A phenylalanine on a strand of the target, bacterial (S)-2-hydroxypropylphosphonic acid epoxidase, was the landmark of this binding site: a 64-residue minibinder gathered side chains from its helix, a loop and a strand around that one ring.

Target sequence: MTQEHHPGQVIKSLRESQQLTVEALAERSQLEAEFLTHIEEGYLLPSLAPLMKIARALGVRLGTFLDGESIPGPVIVRQGNAADVLRFTGSGAQKTGTLDFYSLGASKHDRNMEPFLIDVAPSENTAPVLSSHEGEEFLFVLSGAVQVTLGRETHILQQGDSIYYDSIVPHEVRAADTACARILAVVYAPF

Starting binder sequence: QRDPNARRLLTRRDLYLIYFIIHTFFGGKEGYELQFEVDGRTFRAIVKKDHDEMIELTEEERNR

The predicted pose of the binder on its target:
Amino acid sequence: MTQEHHPGQVIKSLRESQQLTVEALAERSQLEAEFLTHIEEGYLLPSLAPLMKIARALGVRLGTFLDGESIPGPVIVRQGNAADVLRFTGSGAQKTGTLDFYSLGASKHDRNMEPFLIDVAPSENTAPVLSSHEGEEFLFVLSGAVQVTLGRETHILQQGDSIYYDSIVPHEVRAADTACARILAVVYAPF
Amino acid sequence: QRDPNARRLLTRRDLYLIYFIIHTFFGGKEGYELQFEVDGRTFRAIVKKDHDEMIELTEEERNR
């Protein structure tokens, strides 16, 4: 398949346009040169952290590697014209319930917020799998009920309730009972 | 491009959202496993220190 789905071609093009060797970019980004070569050649799909280091070293935003072409104007998502679903399920020893994500802002470049509509399927009563990251999250319950674990606290939110928190506090969202829930989530991510 | 199993690689936009969702909703712990589906295709993701592994699953592997 083409390598347009890998950020490596964009990285290589930007590096060459700045007349940098792989070794020079490796030094600037504090990564190994062989690692960068594998990324550029498409042998390796890096995680977010190395991509952020490369973006800083090249003087570009992370979206330069990962977003498509900008479309001017506002982003309007009409009811019934849902974006493609991104469905996530925890696996292995720490099974979690299914979350279906529909991005409401994916075509906006240089966005500071990630608005999602999320369908939250019921799950077994397993230990939370907490996440922690810089930024802020706002959740609004559109239907059903969710349980939000935040630090050592657990909050049950019913339809119409909302919660807003700093994302560095470890957190997780799941369905509060046996029915599916739907939430609007807006995530501010400064990276 | 007539191979249905190679119908489409992930777009860069999908890849950004997948990384973003993994990072913000599923924890970043080394060794954490999850499955995700996009465009009818199923992947297993394993979080690692320097790179995430994303492996498309066959139908048989999906049932593990």

That residue was target F88. The binder's first helix lay across the neighboring hydrophobic surface, including target F101 and F116, while its first strand paired with the target backbone at R87, T89 and S91. All structures and outcomes here were computed, not measured, and real binding may differ.

Each variant was built on the baseline, the best design so far, and its replacements were carried forward only if it ranked higher.

## Variant 1: D50->L

Binder D50, in a loop, only grazed target P50. With D50->L, predicted binding worsened sharply, and the binder could no longer be placed reliably. So faint a contact did not explain the loss; the aspartate may have supported the loop's shape.

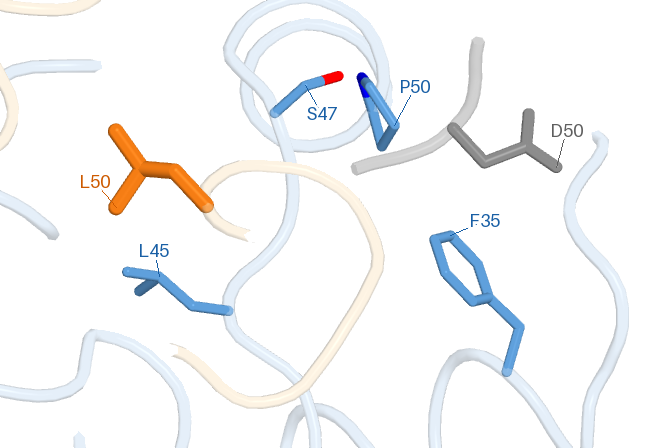
D50->L laid onto the earlier pose near target F35, L45, S47 and P50, with the old side chain gray, the new one orange and target residues blue. These views use one predicted model apiece and draw its polar contacts as dashes; the description keeps to bonds found in a majority of the models.

## Variant 2: I21->V and F25->Y

Both replacements fell in the binder helix, where I21 touched target L86, F88, F101 and F116, and F25 touched F101, I118, V173 and V187. The variant gave a predicted affinity loss. V21 kept only F88 and F101, and Y25 only F101 and I118. A shorter side chain and a hydroxyl in greasy surroundings could each have spoiled the fit.

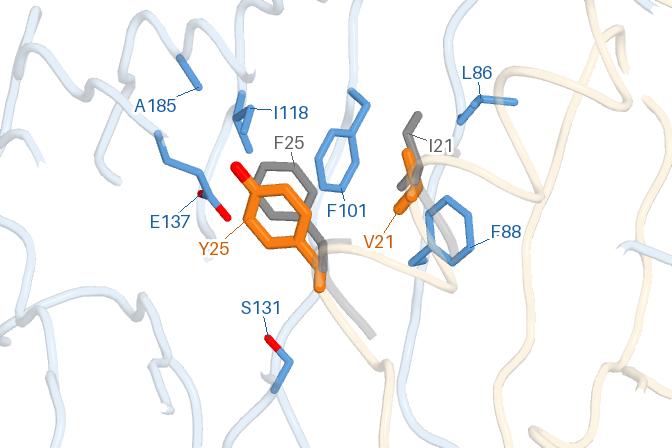
I21->V and F25->Y among target residues including L86, F88, F101 and I118.

## Variant 3: F26->Y and F36->T

Binder loop residue F26 rested on target F88 and L99, and strand residue F36 on F88. Together, the replacements seemed unfavorable to modelled binding. Y26 and T36 hydrogen-bonded to the target backbone at G90 and R87, respectively, but binder positions 22 and 26 lost contact with F88. The new bonds perhaps failed to repay the lost packing.

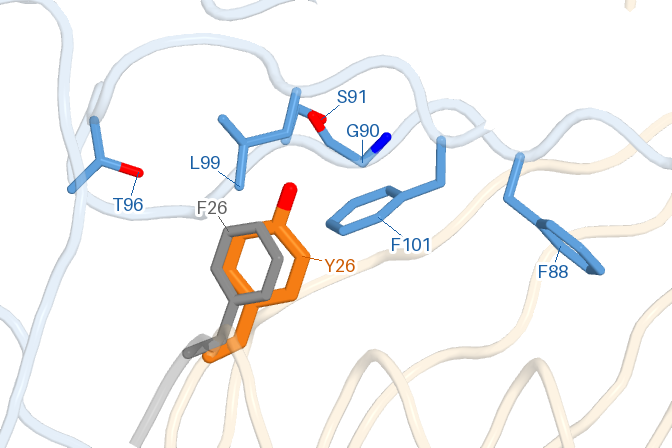
F26->Y with target F88, G90, L99 and F101.

## Variant 4: Y19->F

In the binder helix, Y19 hydrogen-bonded to the backbone of target P46 and touched S47, L51 and L66. When Y19->F removed the hydroxyl, predicted binding held. F19 met target L45 and L51, and binder M54 reached L45, so the hydrogen bond was apparently dispensable or offset by new packing.

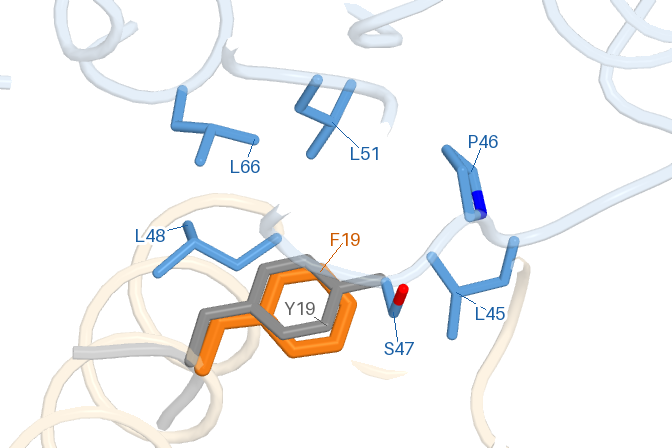
Y19->F beside target L45, P46, S47, L51 and L66.

## Variant 5: E33->K and F36->N

On the binder's first strand, E33 paired its backbone with target S91, and F36 leaned on target F88. The result was a large predicted affinity loss, with no dependable pose. Asparagine is polar and a poor strand former, which made it a plausible cause, but the charge reversal at position 33 could also have contributed.

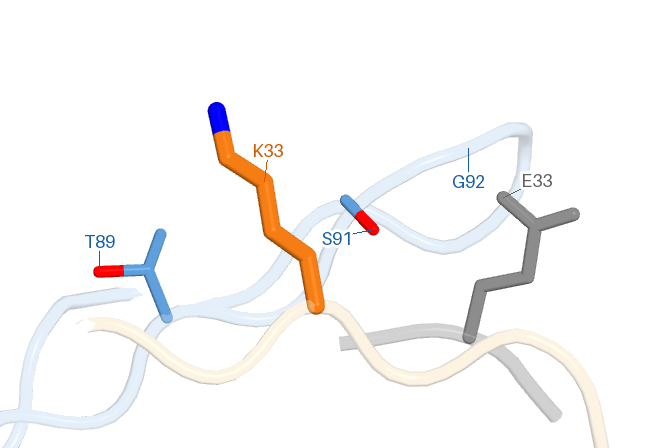
E33->K laid onto the earlier pose near target T89, S91 and G92.

## Variant 6: L15->F and L17->I

Binder helix residue L15 touched target L66, while L17 lay against L86, S103 and F116. The pair appeared strongly unfavorable to predicted binding. No convincing complex emerged. A bulky ring might have crowded the interface, or isoleucine, which branches close to the backbone, might have suited the helix poorly.

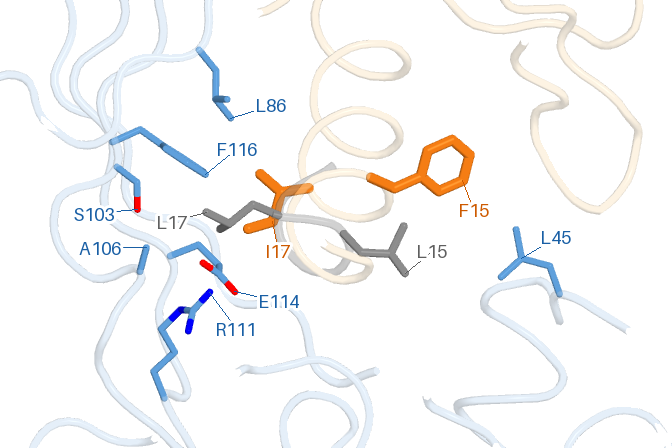
L15->F and L17->I with target L45, L86, S103 and F116.

## Variant 7: Y16->L

Binder Y16, in the helix, lay on target L66 and hydrogen-bonded to E114. With leucine in its place, computed binding worsened. L16 contacted target L62, G63 and L66 but had no donor for E114, suggesting that hydrophobic contact alone could not replace the tyrosine.

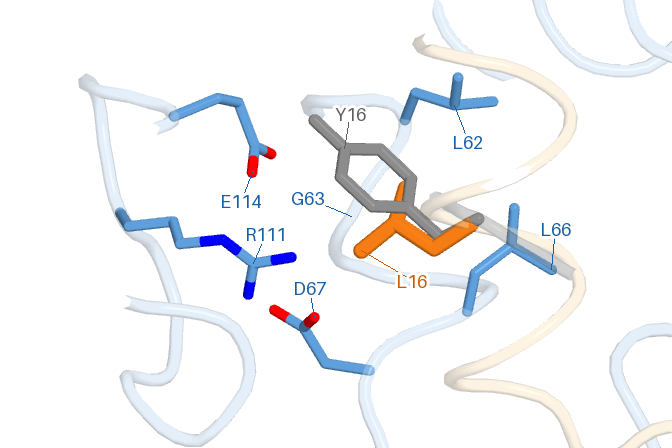
Y16->L near target L62, G63, L66 and E114.

## Variant 8: Y16->E

The same binder tyrosine, partner of target L66 and E114, became glutamate. This variant brought a predicted affinity loss. E16 retained L66 and formed a salt bridge with target R111, but sat close to the acidic D67 and E114. Repulsion and the missing hydrogen bond probably outweighed the bridge.

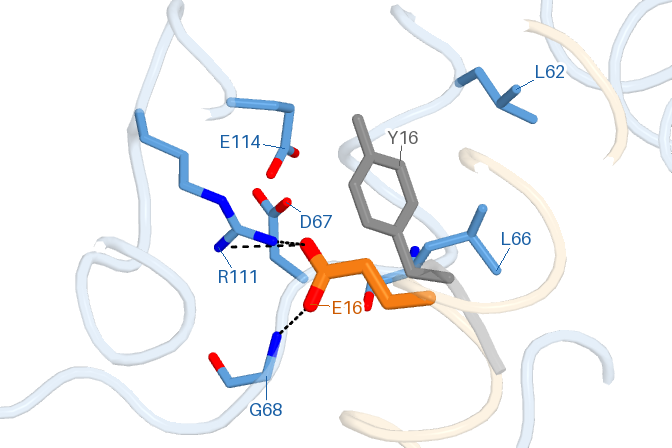
Y16->E near target L66, D67, R111 and E114.

## Variant 9: A6->V

Binder loop residue A6 merely brushed target M1. Placed in the baseline, A6->V seemed inconsequential for predicted binding. V6 found no lasting partner, which likely explained the indifference, although binder L15 picked up target P7.

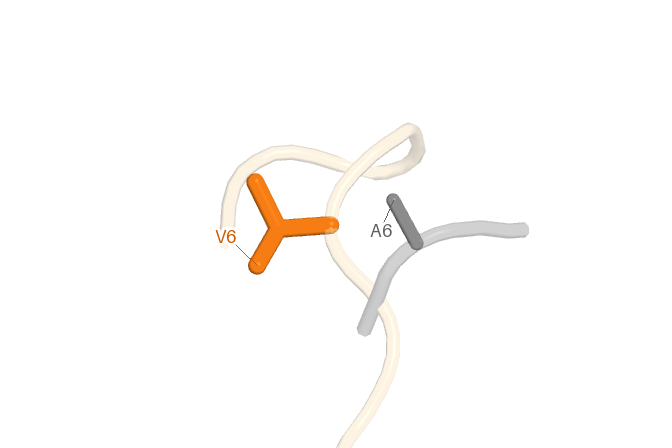
A6->V, with the old binder laid onto the new pose and no target residue close enough to draw.

## Variant 10: T24->V

Binder helix residue T24 touched target H133 and hydrogen-bonded through its backbone to S131 and H133. After T24->V, predicted binding held steady. Valine, similar in shape, preserved all these contacts, so the threonine hydroxyl apparently added little.

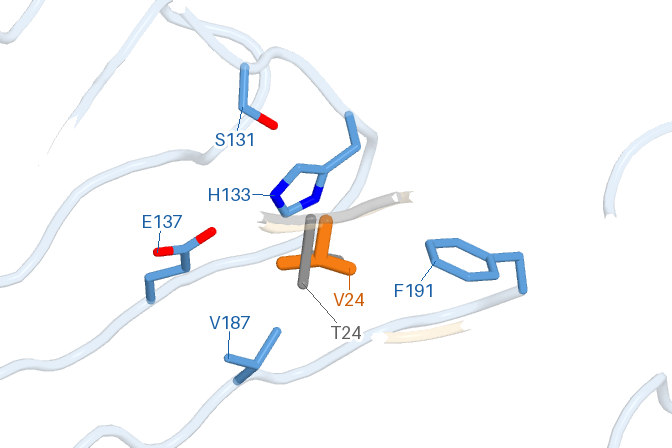
T24->V beside target S131, H133 and E137.

## Variant 11: Y19->L

Leucine replaced binder Y19, which had bonded to the target P46 backbone and touched S47, L51 and L66. The variant produced a predicted affinity gain and became the baseline.

L19 made only light contact with target L45, P46, L48 and L51, while binder L9, L15 and M54 gained target E4, P7 and L45, respectively. Since phenylalanine had been neutral here, shedding the ring may have let the surrounding surfaces settle together.

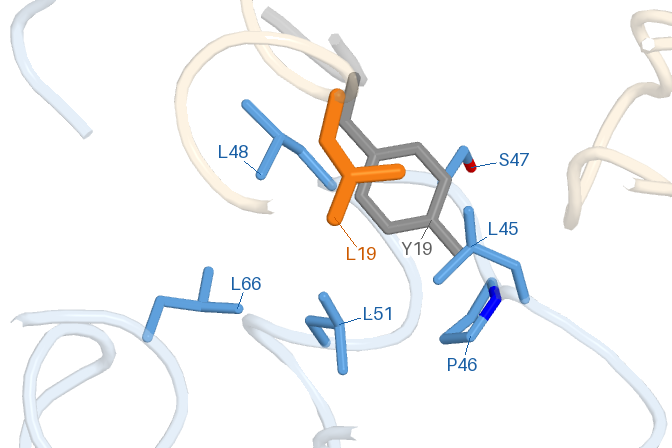
Y19->L among target L45, P46, L48 and L51.

## Variant 12: I21->E

Binder I21 pointed from the helix into target L86, F88, F101 and F116. Glutamate there appeared highly unfavorable to modelled binding, and no reliable pose remained. The likely cost was stripping water from a charge and burying it among nonpolar side chains.

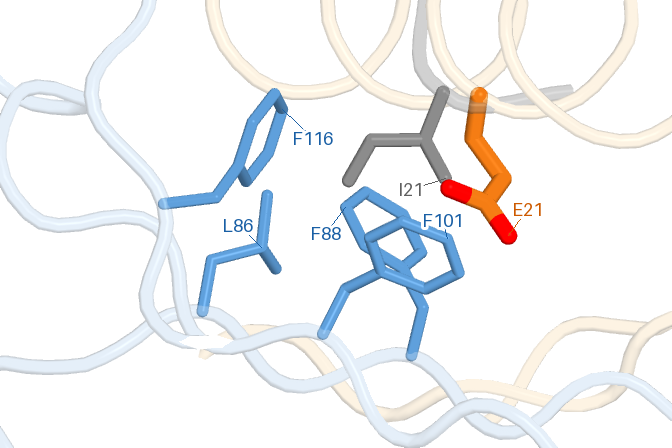
I21->E with target L86, F88, F101 and F116.

## Variant 13: Y32->Q and H51->M

Binder strand residue Y32 touched target Q94 and V129 and hydrogen-bonded to T96; loop residue H51 lay on target L44 and P46. With both replaced, predicted binding weakened. The binder shifted, leaving Q32 skimming Q94 and M51 skimming target L48 and M52. Either ring may have helped hold the earlier position.

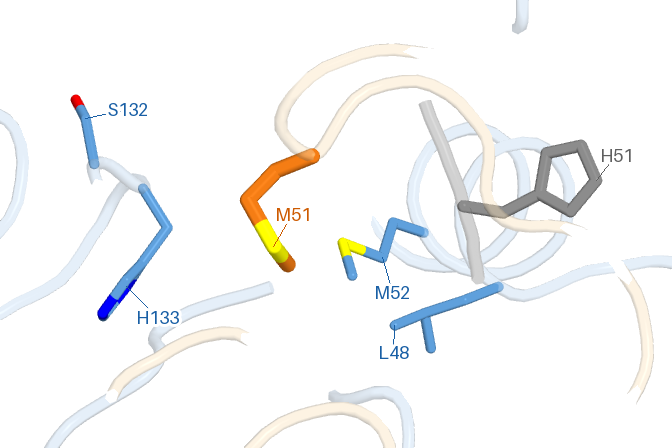
H51->M near target L48, M52, S132 and H133, with the old binder laid onto the new pose.

## Variant 14: R7->W

Binder R7, in a loop before the helix, had no consistent target contact. R7->W gave a predicted affinity gain and joined Y19->L in the baseline. W7 spread across target H6, G42, L44 and L45, and binder R8 bonded to the G42 backbone. Although some contacts elsewhere lapsed, the broad indole probably paid its way by covering more of this partly hydrophobic patch.

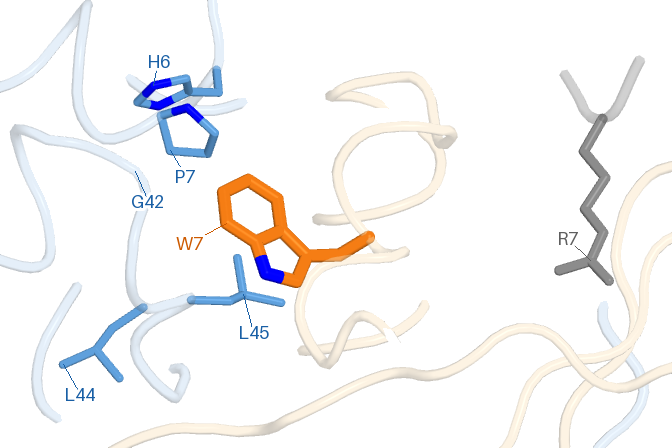
R7->W near target H6, G42, L44 and L45, with the old binder laid onto the new pose.

## Variant 15: Q35->R

Binder strand residue Q35 paired backbone to backbone with target T89. Arginine seemed to make little difference to predicted binding. The pairing persisted, while contacts around binder D50 and H51 rearranged. A bond made by the main chain presumably depended little on the side chain.

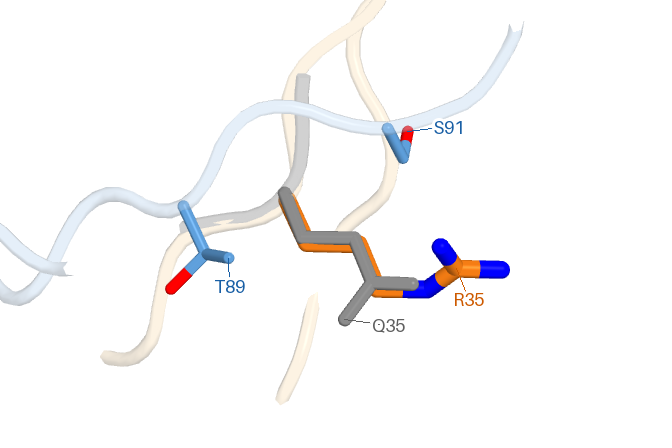
Q35->R alongside target T89 and S91.

## Variant 16: Y16->D and F20->Q

In the baseline helix, Y16 touched target L62, L66 and R111 and bonded to E114, while F20 nestled among E114, F116, V187, A189 and F191. Replacing both made computed binding far worse. The pose moved, with D16 touching only target G63 and Q20 only E114. Lost aromatic packing and an added acid near E114 were both plausible causes.

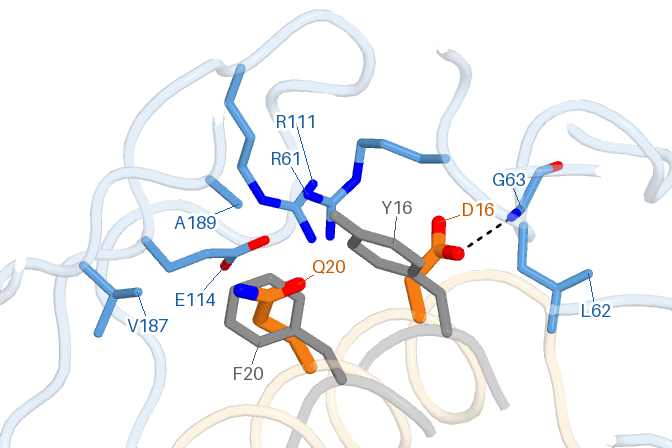
Y16->D and F20->Q with target G63, R111, E114, V187 and A189.

## Variant 17: F36->V and D52->V

Binder F36 rested on target F88. D52, in the binder's third strand, paired with the target L45 backbone and hydrogen-bonded to S47. The variant showed a predicted affinity gain, and both replacements entered the baseline.

V36 retained F88, and V52 kept the backbone pairing but not the S47 bond. Binder R8 gained packing against target H6 and G42, and R12 against H5. Valine favors strands and, unlike the threonine and asparagine tried at position 36, is wholly nonpolar. That may have helped, but neither replacement was tested alone.

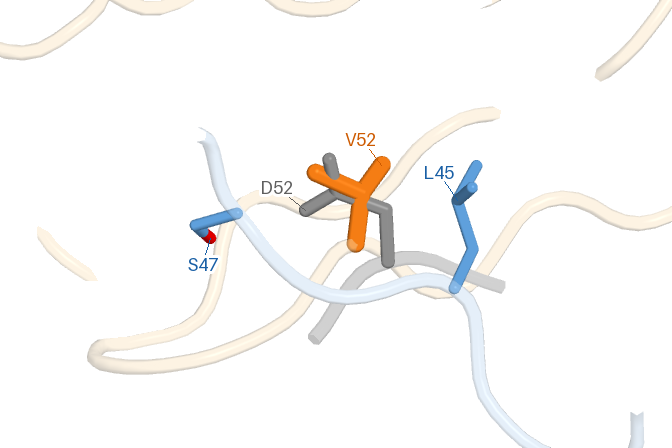
D52->V beside target L45 and S47.

## Variant 18: R12->A and L15->F

Binder helix residue R12 hydrogen-bonded to the target backbone at H5, F65 and D67 and touched H5, H6, P7, V10 and L66. Binder L15 touched P7 and L45. The two replacements appeared unfavorable to predicted binding. A12 kept only L66, whereas F15 retained its partners and added H6. Losing the arginine's network was the likelier cause, though L15->F had also featured in an earlier predicted loss.

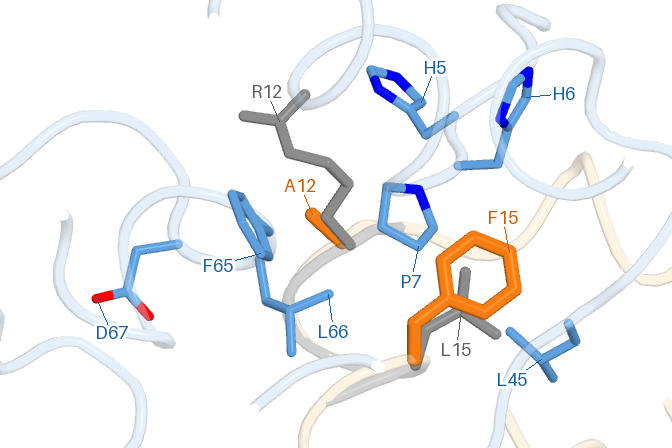
R12->A and L15->F with target H5, H6, P7, L45, F65, L66 and D67.

## The resulting design

The best design was variant 17, carrying R7->W, Y19->L, F36->V and D52->V. Its predicted binding was far better than that of the start, and its interface was modelled with confidence.

Final binder sequence: QRDPNAWRLLTRRDLYLILFIIHTFFGGKEGYELQVEVDGRTFRAIVKKDHVEMIELTEEERNR

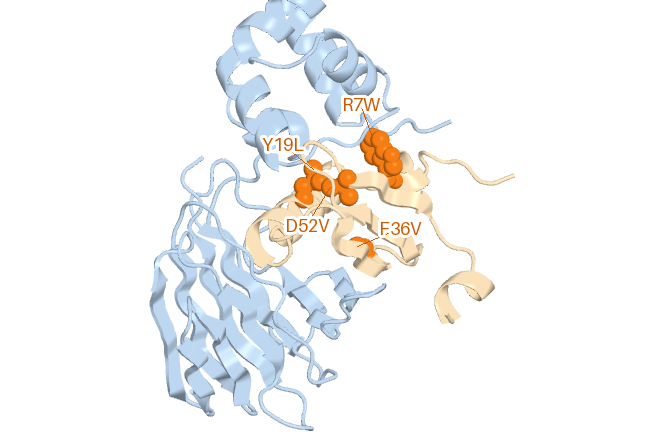
The whole final complex, with the target pale blue, the binder pale orange and side chains that differ from the start as orange spheres.

## What the predictions favored

The predictions favored a hydrophobic binder face, formed by L17, I18, F20, I21, I22, F25 and F26, against target L86, F88, F101, F116 and V187. Beside it, they favored polar groups with specific partners: binder Y16 for target E114, and probably R12 for the target backbone. Near target L45, they preferred a broad aromatic at binder position 7 and leucine over a ring at 19.

The binder strands contributed backbone pairing at positions 33, 35, 37 and 52, with valines at 36 and 52 favored as a pair. Positions 6, 24 and 35 tolerated the replacements tried.

The clearest things to avoid in the binder were an acid at 16 or 21 and leucine at 16 or 50. Paired replacements also argued, less directly, against added polarity at 20, 25, 26 and 36, and against giving up the rings at 32 and 51.